# Side-chain recognition of a MarR family regulator by a minibinder

The target is a DNA-binding transcriptional regulator of the MarR family.

Target sequence: MARHEDVLIALRQIIRATDLYSRKLSKVSGLTSPQLLIMQAISAHGEITMGDLANEVSLSQATITTILDRLEKRELVERKRGEQDKRRVYAHLTPAGDDIIDQAPTPLQDEFIERFDRLEDWEQSLILSSLQRVAAMMNAGDIDASPVLDLGAIDRAQPAVDMSSRREREANSFSKTDQK

Starting minibinder: SSAEERERLRALAQAYYDRYFLLELDVGEREFAGDDPEAIEAEREEARGYRLIAMLLYDRAERQ

This is the structural model for those sequences.
Amino acid sequence: MARHEDVLIALRQIIRATDLYSRKLSKVSGLTSPQLLIMQAISAHGEITMGDLANEVSLSQATITTILDRLEKRELVERKRGEQDKRRVYAHLTPAGDDIIDQAPTPLQDEFIERFDRLEDWEQSLILSSLQRVAAMMNAGDIDASPVLDLGAIDRAQPAVDMSSRREREANSFSKTDQK
Amino acid sequence: SSAEERERLRALAQAYYDRYFLLELDVGEREFAGDDPEAIEAEREEARGYRLIAMLLYDRAERQ
């Protein structure tokens, strides 16, 4: 098998592992992946304004409001007006929301990090350099600029662009006929 | 100007990223409801397409 085929297979396995893990977290928590990401962002700050949350996750405030409405209906998040500036609305987790975040199973990323940290420095550098080079070839170096994709673990560094789908769209002008 | 084009591309990228996020939200809820797995996977592939488009537009904006 040609080496580029082996590289593409490895990339798809990595993408699949992150997808499977995200879906496992969703099923265990009873929350969709978007809901989990929003709740994790809120938890990290304790409380956060609607504007700062939208900027943190690179979404419009309209989209944030949609997601928070659903989380508030499930009594996992509350919104309250600020004491000093009552025009500001802050989001924070309820005790039930905190419980879900605290009870989430150990992420696959933590297991990977433990195995990675046991490697010798030269091997860690080889893996990092190889992945950075692959990301640059796929024009993916700027993909992690989004706060939603800003992860502390490699699993959450996000799937690289699917080379097959990208090539098909670039070679096939019919992607312009994709209806909205 | 480059600045105006950068802003336009970023706004378009954000629209696709919003679409990706909202579709994943709806798809996940339907999956919990037990909807058809083949339809769910097809819609997830559609969502990945929106994320890809958003990422390419963000990248193009940064090259302005």

Every structure and outcome here is a computed prediction, with no laboratory measurement behind it.

## The face of helix 1

The first step makes three swaps in the binder's first helix: Y17F, E24F and L25D. The variant is expected to surpass the starting design in binding, and it becomes the template, the best design so far, on which further swaps are made.

Binder L25 lies against target T32, Q35, I67 and R70. In a shifted pose, D25 keeps these neighbors, adds P34, hydrogen-bonds to T32 and Q35, and forms a salt bridge with R70. A carboxylate plausibly suits this polar setting, although the three swaps share the credit. F24 offers a ring to target P34 in place of an acid, and F17 keeps target L59 while trading S58 for V148. Binder Q14 also gains a hydrogen bond to the target's S58 backbone.

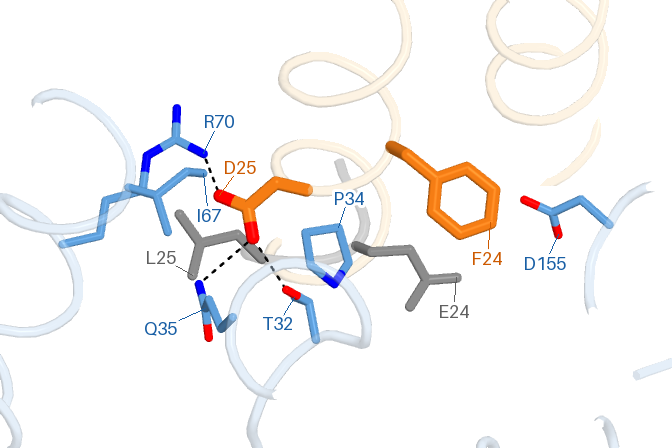
L25D and E24F near target T32, P34, Q35, I67 and R70, with old side chains gray, new ones orange and target residues blue. These views use one predicted model apiece and draw its polar contacts as dashes; some don't hold up in repeat predictions, and the text doesn't count them.

The next step, F32L, is predicted to be favorable for binding and joins the template. The binder's phenylalanine rests on target S26 and the G30–L31–T32 loop. Leucine keeps only the loop contacts, and binder M55 loses target I143 as the pose shifts. The smaller side chain may sit more easily against the loop, but the contacts alone do not explain the gain.

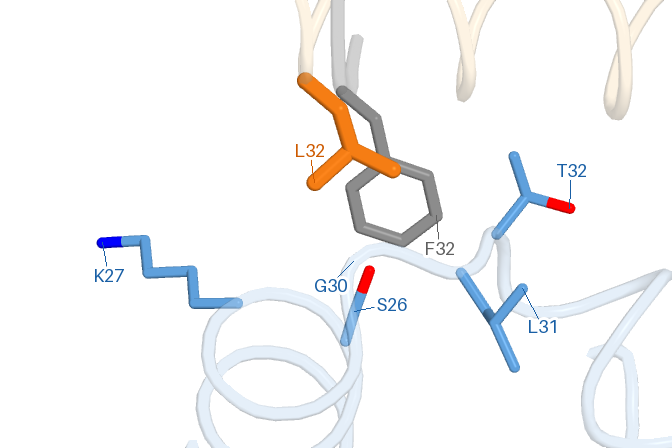
F32L beside target S26, K27, G30, L31 and T32.

Following F17W, L22F and D26E, the complex shows greatly impaired binding in the prediction, and the template stands. Binder W17 hydrogen-bonds to the target's S58 backbone but gives up the packing on L59 and V148. F22 leaves target T63 to lie on T66 and R70, while E26 preserves the salt bridge to R70. The larger side chains may unseat the helix, though no single swap can be blamed.

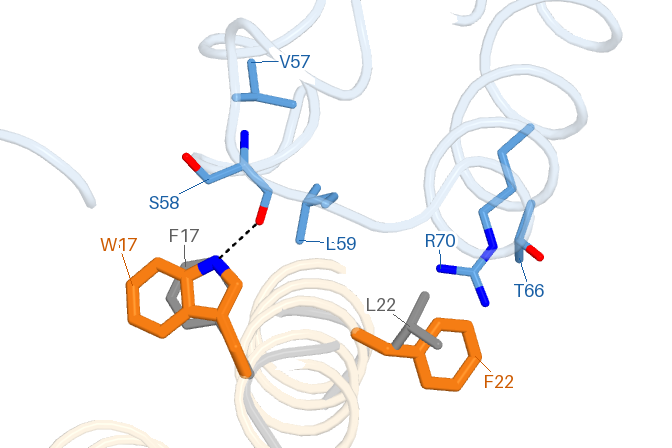
F17W and L22F near target S58, L59, T66 and R70, with the old binder laid onto the new pose.

For D18Y, D26L and Y58G together, predicted affinity drops steeply, and the swaps are discarded. The variant has no reliable pose. In the template, binder D18 hydrogen-bonds to target S60, including its backbone, and to T63, while D26 pairs with target R70. Removing both carboxylates probably costs two polar anchors. Binder Y58 has no steady target contact, but glycine there could also weaken the second helix.

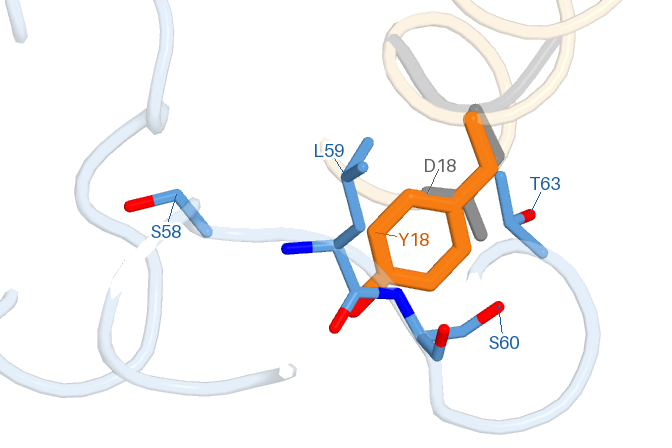
D18Y near target S58, L59, S60 and T63, with the variant laid onto the earlier design's pose.

Given A15S, the variant is expected to roughly equal the template in binding, so alanine stays. Neither residue makes steady contact with the target, leaving the new hydroxyl no partner there. A shift in pose pairs binder E31 with target R23, to no evident benefit.

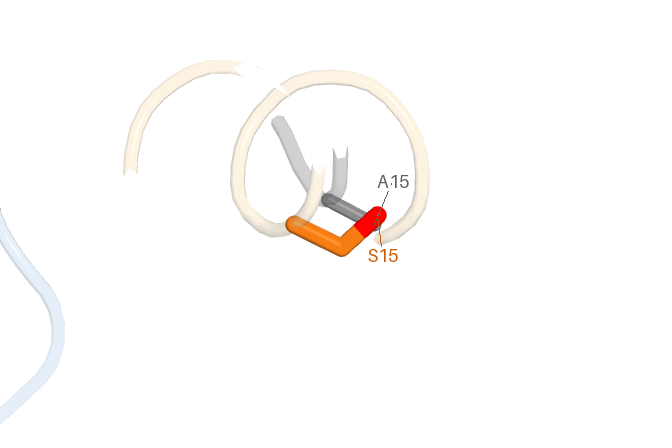
A15S, with no target residue close enough to be drawn.

The combination of L22W, D26Q and E41D is predicted to be unfavorable for binding and is not kept. Binder W22 trades target T63 for I67 and R70 while staying on T66. Neutral Q26 merely grazes target R70, where aspartate makes a salt bridge, and D41 only brushes target R23. Binder D25 also loses its packing on target Q35. Lost charge pairing and crowding near R70 are both plausible causes.

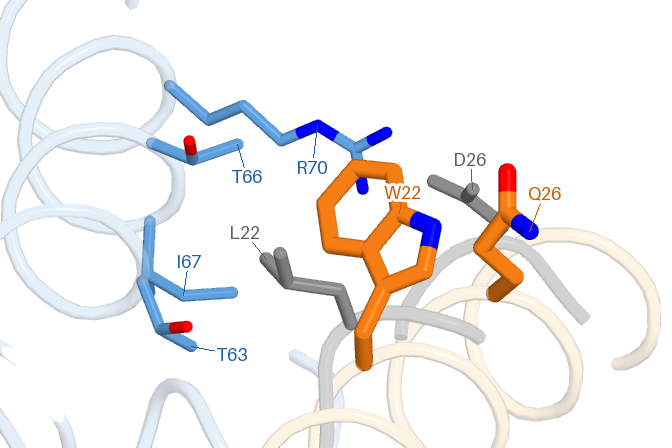
L22W and D26Q near target T63, T66, I67 and R70.

Following R10L, Q14N and F21W, modelled binding is severely impaired, and the template is retained. Binder position 10 has no steady contact either way, but the shorter N14 loses the hydrogen bond to the target's S58 backbone. W21 occupies the same hydrophobic patch as phenylalanine: target P34, L37, I38, L59 and I67. Its larger ring finds no new partner and may displace the helix, since binder D25 loses its packing on I67. These effects cannot be separated.

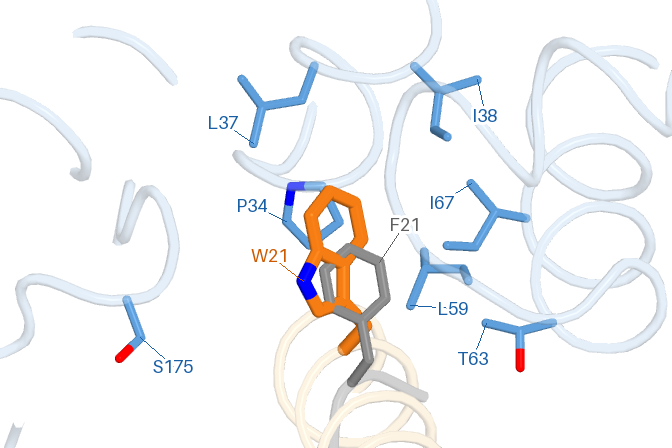
F21W among target P34, L37, I38, L59, T63 and I67.

## The binder's C-terminus

With Q64L, predicted affinity stays about level, and the swap is left out. The binder's terminal residue has no steady target contact as either glutamine or leucine. The shifted pose packs binder D25 on target R70 and pairs E31 with target R23, again without a clear benefit.

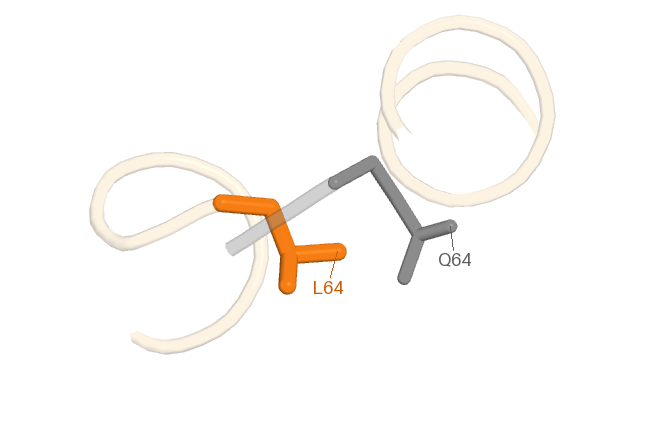
Q64L, with no target residue near enough to be shown.

## Position 25 and the helix 2 side

Given D25F, E41K and R44E, the variant is expected to fall far short of the template in binding and is set aside. No dependable pose emerges. Phenylalanine at binder position 25 can neither hydrogen-bond as aspartate does to target T32 and Q35 nor pair with R70. Binder E41 and R44 lack steady contacts in the template, though their charge reversals may also contribute.

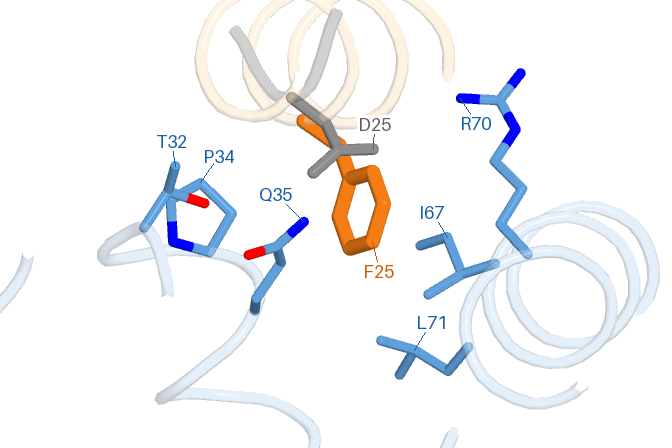
D25F beside target T32, P34, Q35, I67, R70 and L71.

D25S alone is predicted to be strongly unfavorable for binding, again without a reliable pose, so aspartate stays. This step isolates binder position 25. Serine is polar, but it has no charge for target R70 and less reach toward T32, Q35 and I67. Because the starting leucine does support a pose, the site probably rewards both filled space and charge, and serine supplies neither.

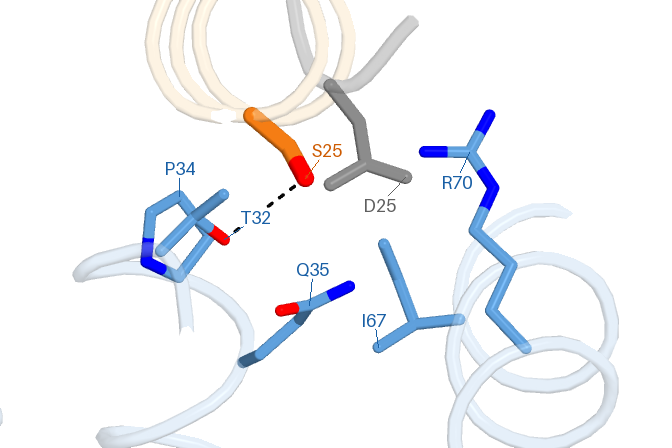
D25S beside target T32, P34, Q35, I67 and R70.

Following R51F, the complex shows essentially unchanged binding in the prediction, and the template is unaltered. Arginine, on the binder's second helix, lies against target V148 and L149, whereas phenylalanine lies against I154. One packing contact seems simply to substitute for another.

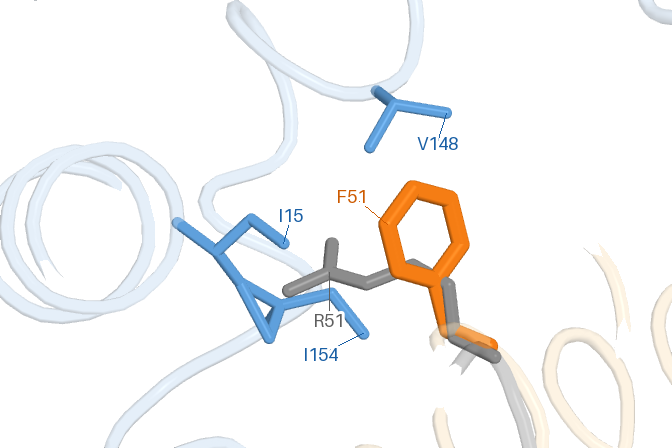
R51F near target I15, V148 and I154, with the old binder laid onto the new pose.

## Along the edges of the interface

For E29S, computed affinity is about the same, and glutamate is retained. Binder E29 rests on target T32 and hydrogen-bonds to Q35, while serine only skims them in a different pose. These contacts appear dispensable, unlike those that D25 makes with the same target residues.

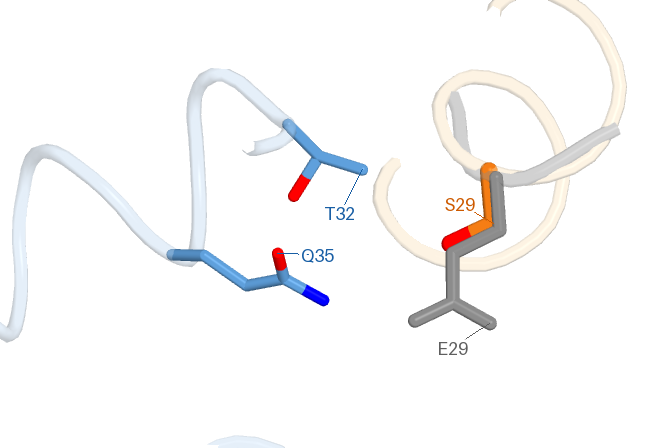
E29S near target T32 and Q35, with the old binder laid onto the new pose.

Given Y20I, the variant is expected to bind less well than the template and is dropped. The binder's tyrosine has no steady target contact, while isoleucine reaches target V148. As the pose shifts, binder F21 gains target T63 and R44 gains target R23, but F17 loses target L59. That loss may outweigh the additions, and a β-branched residue may also suit the helix less well.

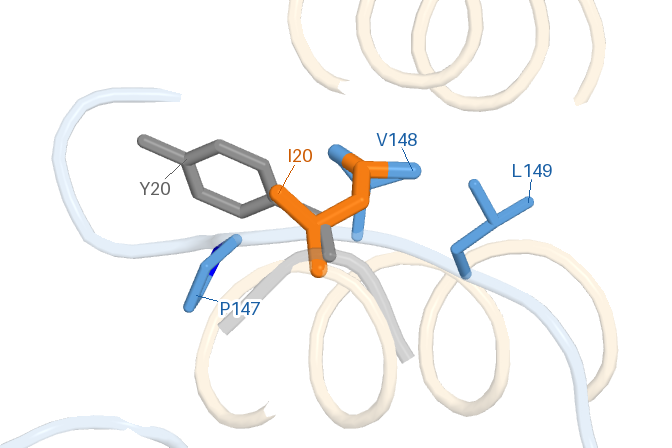
Y20I near target P147, V148 and L149, with the old binder laid onto the new pose.

Together, R44K, Y58F and E62D are predicted to be favorable for binding, and this variant becomes the template. All three lie on the binder's second helix. K44 comes near target R23, a like charge, and position 58 has no steady contact before or after. D62 loses the faint contact of glutamate with target D144, perhaps easing repulsion between acids. The contacts do not really explain the gain, and no one swap can claim it.

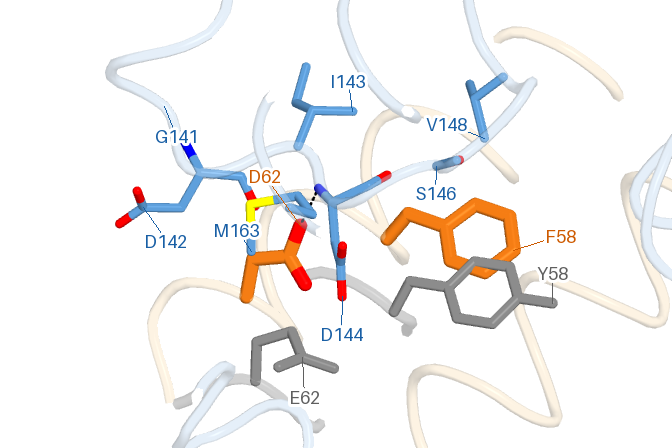
E62D and Y58F near target G141, D142, I143, D144, S146 and V148.

## The R70 and L59 contacts

Following D25I, D26E and D59N, modelled binding is impaired, and the template stands. Binder I25 still lies against target P34, Q35 and I67 but forfeits the hydrogen bonds to T32 and Q35 and the salt bridge to R70. E26 keeps its own bridge to R70, and position 59 has no steady contact. In the shifted pose, binder L22 loses target T66 and K44 moves away from target R23. The result fits the idea that packing at position 25 only partly replaces a carboxylate, though the other swaps may contribute.

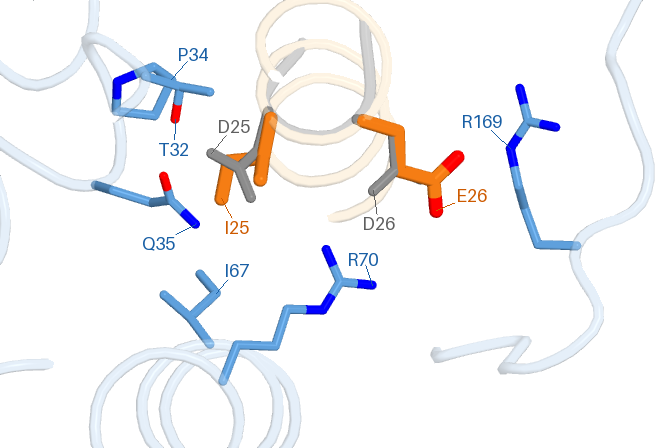
D25I and D26E near target T32, P34, Q35, I67 and R70, with the old binder laid onto the new pose.

With F17A, predicted affinity falls, so phenylalanine stays. The binder's ring rests on target L59, whereas alanine scarcely reaches S58 or L59. Binder Y20 and F21 pick up target L151, and F21 also gains T63, without making up the difference. As with Y20I, losing the packing between position 17 and L59 appears costly.

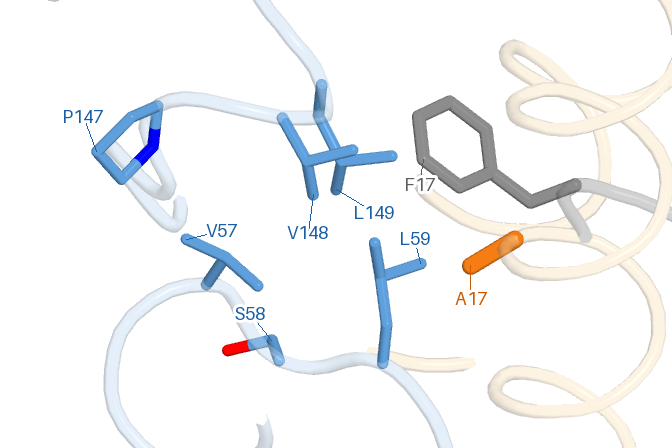
F17A near target V57, S58, L59, P147, V148 and L149.

## The whole interface

The best design carries Y17F, E24F, L25D, F32L, R44K, Y58F and E62D. It is predicted to bind far better than the starting design, and its interface is modelled with confidence.

Final minibinder: SSAEERERLRALAQAYFDRYFLLFDDVGERELAGDDPEAIEAEKEEARGYRLIAMLLFDRADRQ

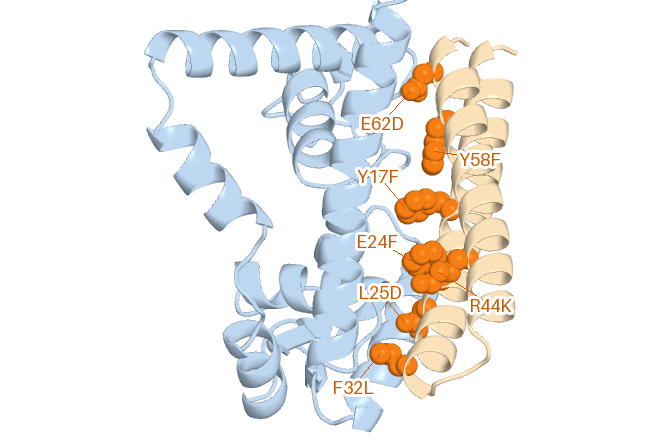
The final complex, with the target pale blue, the binder pale orange and side chains that differ from the start shown as orange spheres.

The predictions favor a binder whose first helix combines hydrophobic packing with well-placed acids. Binder F21 covers target P34, L37, I38, L59 and I67, flanked by F17 on L59, F24 on P34 and L22 on T63, T66 and I67. Leucine is preferred to phenylalanine at binder position 32, against the target's G30–T32 loop.

The clearest polar preference is for aspartate at binder position 25, linking target T32, Q35 and R70. Binder D18 at target S60 and T63, D26 at R70, and Q14 at the S58 backbone also look worth keeping, although they are changed only alongside other swaps.

The predictions disfavor serine at binder position 25, alanine at 17 and isoleucine at 20. Less certainly, they disfavor hydrophobic residues at 25 and larger rings at 17, 21 and 22. Binder positions 15, 29, 51 and 64 tolerate the one swap tried at each, with no predicted gain.